Target, the pentacotripeptide-repeat region of a PRORP domain-containing protein from Triticum aestivum: MFCEADRLFSEMVERGLEPNEVTYPILIHSLSKRGMMEDELHMFDGMREKGVKVTVYPYNSLINGCYKHDDLDRAMGFLDEMAEIGVTLNVASYCPVPWNSIERWMRRVAKWT

Starting antibody Fv, with heavy (HC) and light (LC) chains each numbered sequentially: VH: EVQLLESGGGLVQPGGSLRLSCAASGFSFRYYPMSWVRQAPGKGLEWVSAIGNLGLTTYYADSVKGRFTISRDNSKNTLYLQMNSLRDEDTAVYYCAKIMNRNGSYSLDDWGQGTLVTVSS VL: DIQMTQSPSSLSASVGDRVTITCQASQDIEDELNWYQQRPGKAPKLLIFEASRLQTGVPSRFSGSGSGTDFTFTISSLQPEDIATYYCQQSETRPWTFGQGTKLEIK

Structure prediction before any mutation:
């Protein structure tokens, strides 16, 4: 159920704003600050469906949210997803994840590509 | 709880085609890569295929490459395996399995009940 | 491809016995080794991941050890419900490969 994500998107469109590389991150960030991870992911998937360029920023937000909710498995899943689409990790991607997990993941990703 | 329910198995002649489905519930399907694993009657387990969270990256065992296509529909929480040019050696129970990434280590932590595919003249 | 060889192929043991199954990889797989239990007529179930880590909900009588190429799976005190075939599986590199299985019976 993604009521708040859908509401924010509809409000953006009603105000005449184009869903693009500038507007989507604003909505995603708003949902992230409110801790609404499922709505945030729904908005993020909508962004991808429209062909808007995906950067590391939304993923870092999702990963940080996963750690705040003690969901390490989901955080590792977003790292895998970044590799799937070719988004490069940065320091903010690493910070919430234990170094042993990052090091192991990096070795495994190299073998899957 | 986590449920994976395979369907689409049956009897088919060599050279025929089948499409397997795996309906997922009890977890956020969107977050996890998925795999197919098969087991020929009286034999051990053989990994068949895997697909990433978004369905953009796919992997296949050499024995099925070019004949099988893994796909997923995240809006329907369903994993698929399209099986073409079937051979006698493809006869097996096919399991759908969830891939878990723990601490950079991958495992198959939840499995469906399996669906039997029989390829016979 | 990485070949996984289990020993023994089958064994019988009494309730309460310590049971040991070994798995050997044809090349170094670090600790990327999983153990599965498959009861007759059922789907496989993950017991051990990362060579030695116990999956949630799995009884503590199950354990795993090893790294590199040599791995051991142990049931400390065999129970009647442990009748199954046990598989090791490497996830170090694709294709992921399984051992041939060890059929365990209660005597």
């Amino acid at each position: 159920m993604f009521c708040e994500a859908d509401r924010l998107f509809s409000e953006m469109v009603e105000r005449g704003l184009e869903p693009n590389e500038v507007t989507y991150p604003i909505l995603i960030h708003s949902l992230s600050k409110r801790g609404m991870m499922e709505d945030e992911l729904h908005m993020f998937d909508g962004m991808r469906e429209k062909g808007v360029k995906v950067t590391v920023y939304p993923y870092n937000s999702l990963i940080n949210g996963c750690y705040k909710h003690d969901d390490l498995d989901r955080a590792m899943g977003f790292l895998d997803e970044m590799a799937e689409i070719g988004v490069t990790l940065n320091v903010a991607s690493y910070c919430p994840v234990p170094w042993n997990s990052i090091e192991r993941w990096m070795r495994r990703v190299a073998k899957w590509t | 709880e986590v449920q994976l329910l395979e369907s689409g198995g049956g009897l088919v002649q060599p050279g025929g085609s089948l499409r397997l489905s795996c309906a997922a519930s009890g977890f956020s399907f969107r977050y996890y890569p998925m795999s197919w694993v098969r087991q020929a009657p009286g034999k051990g387990l053989e990994w068949v295929s895997a697909i990433g969270n978004l369905g953009l990256t796919t992997y296949y065992a050499d024995s099925v490459k070019g004949r099988f296509t893994i796909s997923r529909d995240n809006s329907k929480n369903t994993l698929y395996l399209q099986m073409n040019s079937l051979r006698d050696e493809d006869t097996a129970v096919y399991y759908c399995a969830k891939i878990m990434n723990r601490n950079g280590s991958y495992s198959l932590d939840d499995w469906g009940q399996g669906t039997l595919v029989t390829v016979s003249s | 491809d990485i070949q996984m060889t289990q020993s023994p192929s089958s064994l019988s043991a009494s309730v309460g016995d310590r049971v040991t199954i070994t798995c050997q990889a044809s090349q170094d797989i670090e600790d990327e080794l999983n153990w599965y239990q498959q009861r007759p007529g059922k789907a496989p179930k993950l017991l051990i991941f990362e060579a030695s880590r116990l999956q949630t909900g799995v009884p503590s009588r199950f354990s795993g050890s090893g790294s590199g190429t040599d791995f051991t799976f142990t049931i400390s005190s065999l129970q009647p419900e442990d009748i199954a075939t046990y598989y090791c599986q490497q996830s170090e590199t694709r294709p992921w490969t399984f051992g041939q299985g060890t059929k365990l019976e209660i005597k």

All structures and effects on binding described here were computed by structure prediction, and none was measured in the laboratory.

## Trial 1

HC G52E, M100S and N103S were predicted to be neutral for binding, and the starting design remained the parent. HC S100 hydrogen-bonded to target D73, against which methionine had rested. HC S103 kept a backbone hydrogen bond to target R104 but lost the bond to target S101, so gain and loss may have cancelled. HC E52, like glycine, only grazed target E84.

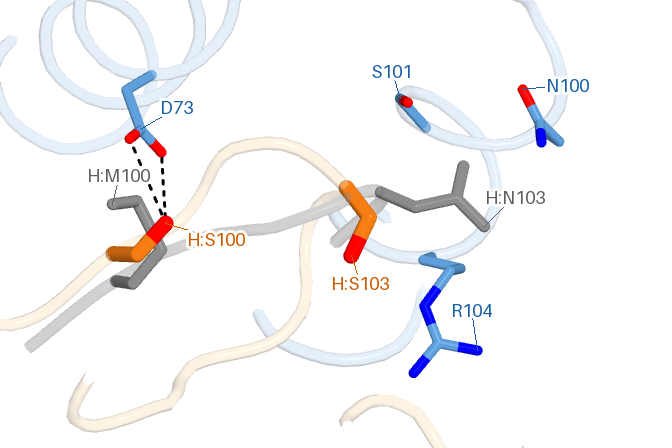
HC N103S and M100S (old side chains gray, new orange) with target D73, S101 and R104 (blue). Throughout, dashed lines are the polar contacts of just the one model drawn; the description keeps to bonds found in a majority of the models.

## Trial 2

The HC T57Y and G104L replacements seemed to hurt predicted binding and were discarded. The variant could not be placed reliably on the target. In the parent, HC T57 contacted target E84, while HC G104 lay near target M76, W105 and R108. Either larger side chain may have crowded its site.

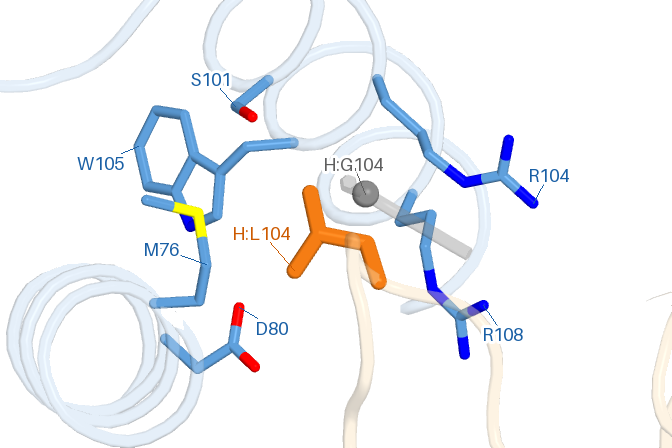
HC G104L with target M76, D80, S101, R104, W105 and R108.

## Trial 3

HC N101Q, R102A and N103R amounted to a neutral change in the prediction, and the parent was kept. HC Q101 still lay against target M76 but lost the hydrogen bond to target D80, and HC A102 remained marginal to target D73. HC R103 gave up asparagine's hydrogen bonds and brought positive charge near target R104. New hydrogen bonds from HC S105 and Y106 to target R104 and R108, respectively, may have compensated.

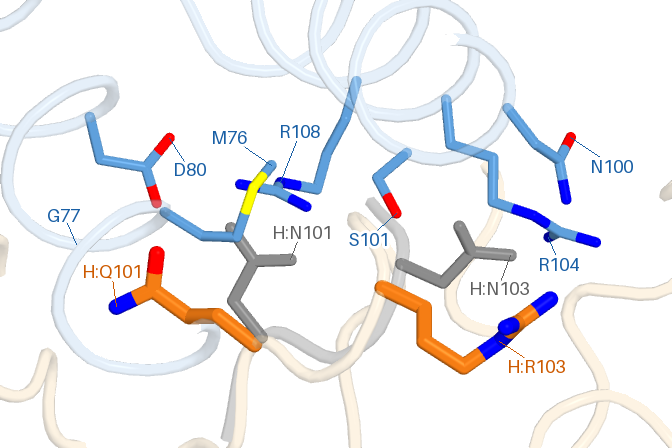
HC N101Q and N103R with target M76, D80, S101 and R104.

## Trial 4

The predicted effect of HC N53R with LC E30Y and R94L was favorable, and this variant became the parent. HC R53 preserved asparagine's hydrogen bonds to target G77 and E84, and added packing and a salt bridge with target E81, which HC R30 released. LC Y30 traded salt bridges with target R107 and R108 for packing against the former. LC L94 maintained contact with target W112.

Arginine plausibly suited the acidic patch, and leucine the aromatic ring, but their contributions were not separated.

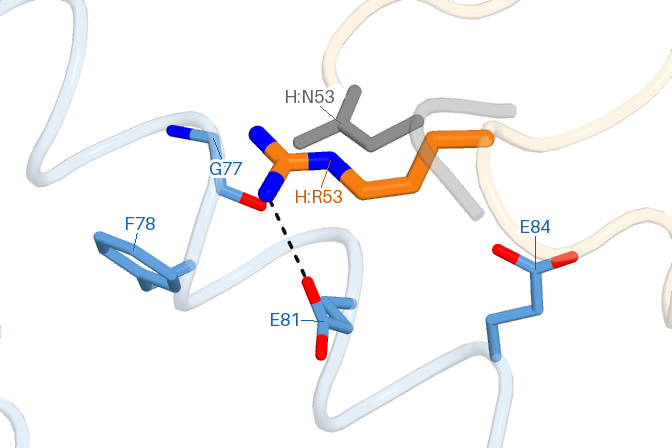
HC N53R with target G77, F78, E81 and E84.

## Trial 5

HC N103S with LC S91T was computed to be neutral for binding and was not retained. HC S103 lost contact with target L72 but held target S101 and R104 through backbone hydrogen bonds, which may explain why the shorter side chain sufficed. LC residue 91 made no consistent target contact in either form.

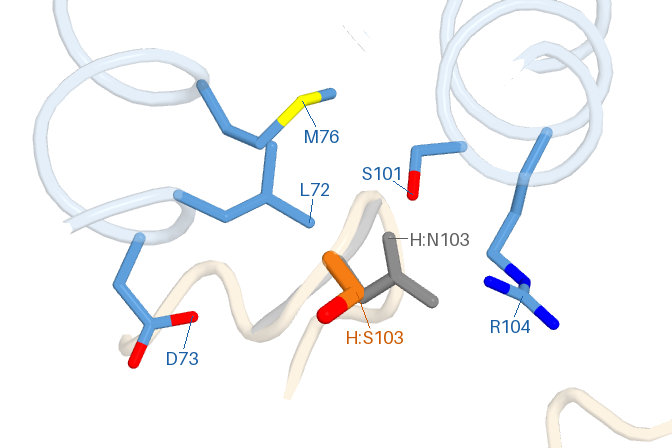
HC N103S with target L72, S101 and R104.

## Trial 6

The HC G55A, L56I and R102E replacements appeared to weaken modelled binding, so the parent stood. HC A55 lost glycine's backbone hydrogen bond to target E84, and HC R53 and L54 lost theirs too. HC I56 no longer reached target I85, and HC E102 shifted from target D73 to L72. The added methyl group and beta branching may have distorted CDR-H2, while glutamate may have been repelled by target D73.

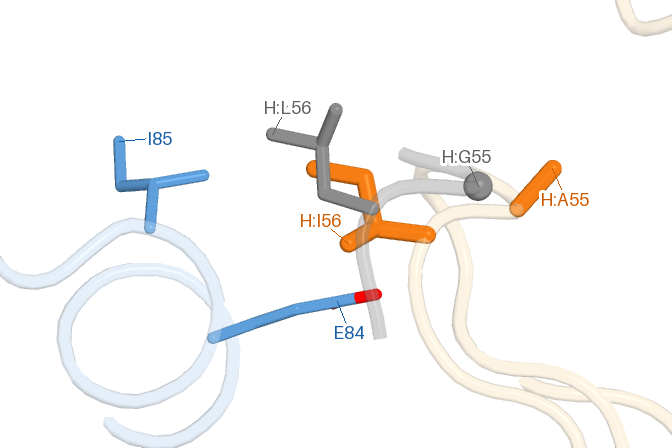
HC L56I and G55A with target E84 and I85.

## Trial 7

HC G52E with R53Q was a large predicted setback and was dropped. No dependable binding arrangement emerged. Neutral glutamine could not reproduce the salt bridge from HC R53 to target E81, and HC E52 added negative charge near target E84. Because HC G52E had been tolerated in trial 1, the arginine's removal, or the combination, seemed the likelier cause.

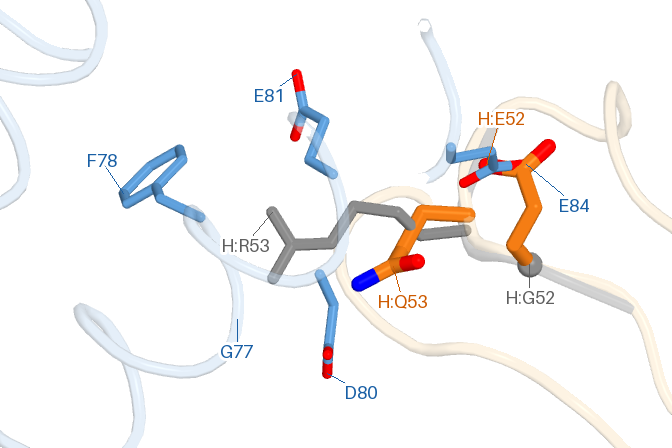
HC R53Q and G52E, overlaid on the parent's pose, with target G77, F78, D80, E81 and E84.

## Trial 8

The effect of HC M100S and N103S with LC E92D on predicted binding was favorable, and all were carried forward. HC S100 replaced methionine's packing with a hydrogen bond to target D73, which also gained contacts from HC Y32 and N101. HC S103 behaved as in trial 5. The shorter LC D92 kept its salt bridge with target K111 but released target R107.

A small hydroxyl side chain may have let CDR-H3 settle around target D73, although CDR-H2 lost some contact with target E84. Both HC replacements had appeared in the neutral trial 1, so any benefit from them probably depended on context.

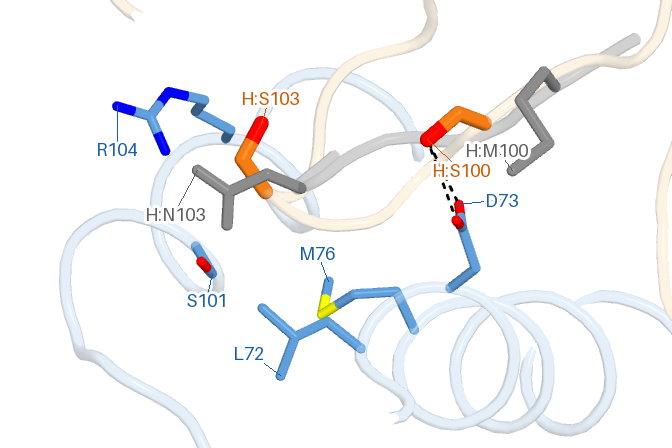
HC N103S and M100S with target L72, D73, S101 and R104.

## Trial 9

HC S28N with R102V was predicted to be unfavorable for binding and was set aside. HC N28, like serine, only brushed target R74. HC V102 still rested on target L72 and D73 but lost the backbone hydrogen bond to the latter, and HC N101 lost its bond to target R108. Beta-branched valine may have shifted the loop backbone.

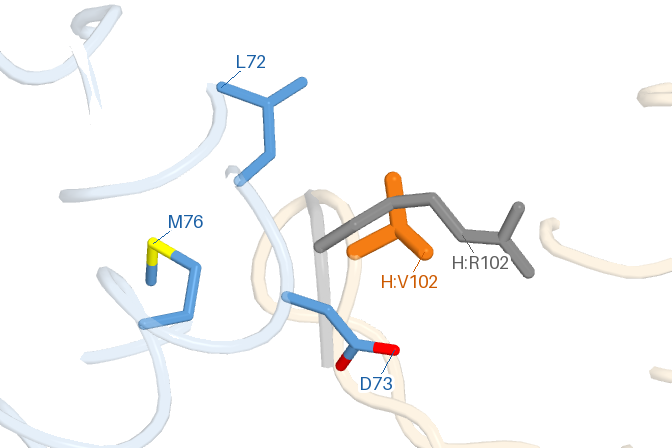
HC R102V with target L72, D73 and M76.

## Trial 10

The HC S100R, G104A and Y106F replacements seemed to hurt predicted binding severely, leaving the parent unchanged. Despite its complementary charge, HC R100 merely leaned on target D73, without serine's hydrogen bond. HC F106 kept its packing against target R108 and W112 but lacked the hydroxyl that had bonded to target D80. HC A104 gained contact with target S101, R104 and W105, which may have reflected crowding.

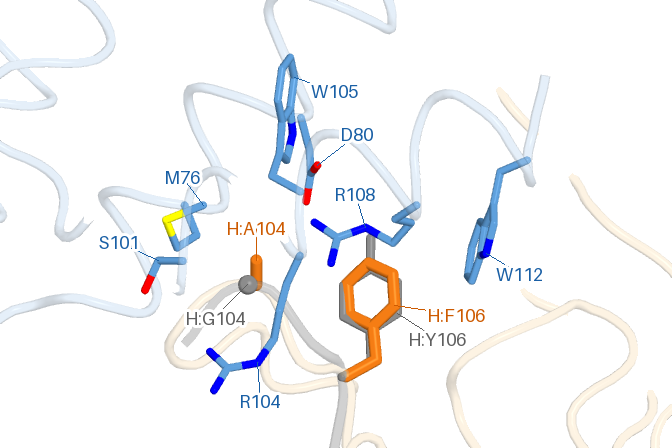
HC G104A and Y106F with target D80, S101, R104, W105, R108 and W112.

## Trial 11

HC S100K with LC D31Y was a major setback in the prediction and was not kept. HC K100 lost the hydrogen bond to target D73, and LC Y31 lost the salt bridge to target R104, each scarcely reaching its former partner. Together with trial 10, this suggested that long basic side chains fitted HC position 100 poorly, although removing the LC carboxylate could have mattered as much.

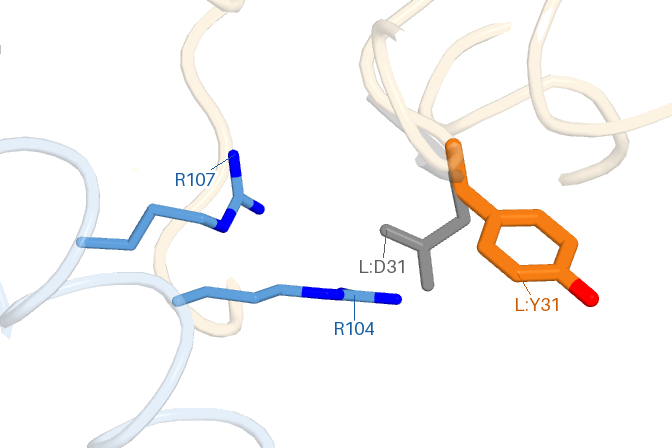
LC D31Y with target R104 and R107.

## Trial 12

The computed effect of HC R102I and S105R with LC D92L was strongly detrimental, and the parent was retained. The variant's placement was too uncertain to assign contacts. HC S105 had lain near target R104 and R108, where arginine would probably be repelled. LC L92 could not form the salt bridge to target K111, and HC I102 may have disturbed the backbone bond to target D73.

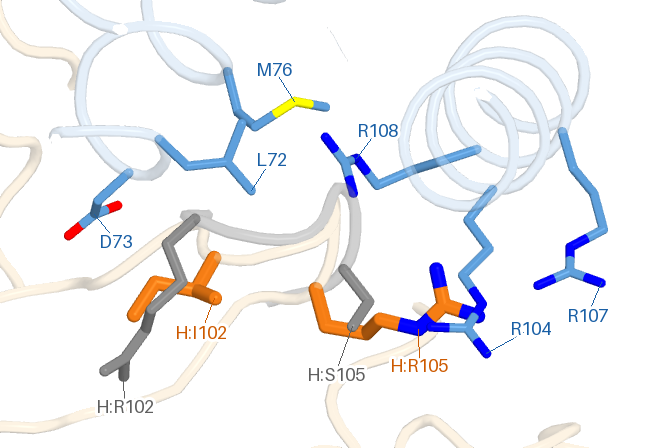
HC R102I and S105R with target L72, D73, R104 and R108.

## Trial 13

HC L54P with S103Y was modelled as unfavorable for binding and was discarded. HC P54 kept contact with target E81 and added target E84. HC Y103 preserved the backbone bonds to target S101 and R104 and reached target L72. These contacts did not explain the decline, though proline may have strained CDR-H2.

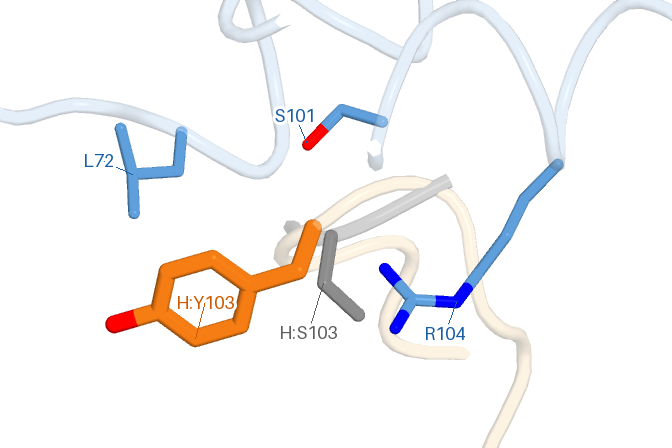
HC S103Y with target L72, S101 and R104.

## Trial 14

The HC G52L and LC W96L replacements seemed to help predicted binding and were adopted. HC L52 lightly touched target E84, where glycine had made no lasting contact, and LC L96 lay against target W112, as tryptophan had. Elsewhere, HC S28 gained a hydrogen bond to target R74, and LC E32 settled against target R104. The local contacts explained little, so the benefit may have come from a small repositioning of the Fv.

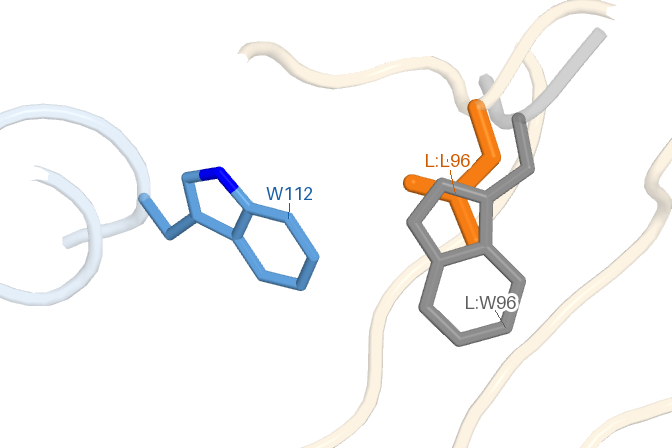
LC W96L with target W112.

## Final design and target preferences

The trial 14 variant was the best overall, with predicted binding far better than at the start and a moderately confident interface. It carried HC G52L, N53R, M100S and N103S, and LC E30Y, E92D, R94L and W96L.

Final sequences: VH: EVQLLESGGGLVQPGGSLRLSCAASGFSFRYYPMSWVRQAPGKGLEWVSAILRLGLTTYYADSVKGRFTISRDNSKNTLYLQMNSLRDEDTAVYYCAKISNRSGSYSLDDWGQGTLVTVSS VL: DIQMTQSPSSLSASVGDRVTITCQASQDIYDELNWYQQRPGKAPKLLIFEASRLQTGVPSRFSGSGSGTDFTFTISSLQPEDIATYYCQQSDTLPLTFGQGTKLEIK

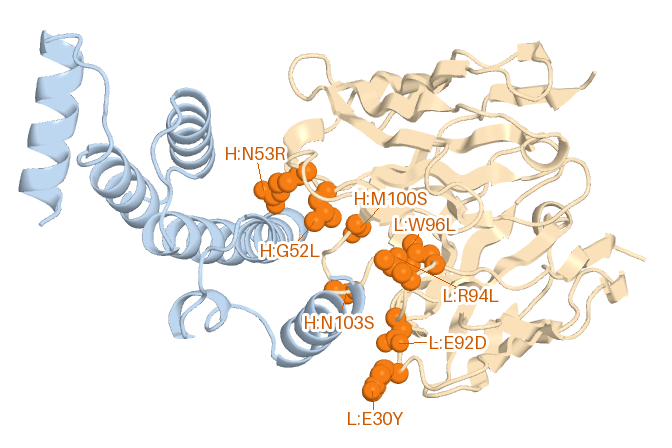
The final complex, with the target pale blue, the binder pale orange and side chains differing from the start as orange spheres.

On the target's acidic surface, the predictions favored arginines at HC 30 and 53, paired with target D45 and E81. Small polar side chains at HC T57, S100 and N101 hydrogen-bonded to target E84, D73 and D80, respectively. On the basic helix, they favored carboxylates: LC D31 and E50 for target R104, LC E32 for target R107, and LC D92 for target K111. Target W112 was suited by aromatic or aliphatic partners, namely HC Y59 and Y106 and LC L94 and L96. HC 103 tolerated asparagine or serine.

The predictions disfavored variants that placed long basic residues at HC 100 or 105, enlarged HC G55 or G104, introduced beta branching at HC 102 or proline at HC 54, or removed the charge at HC 53, LC 31 or LC 92. Because replacements were always tried in combination, each of these preferences remained an inference.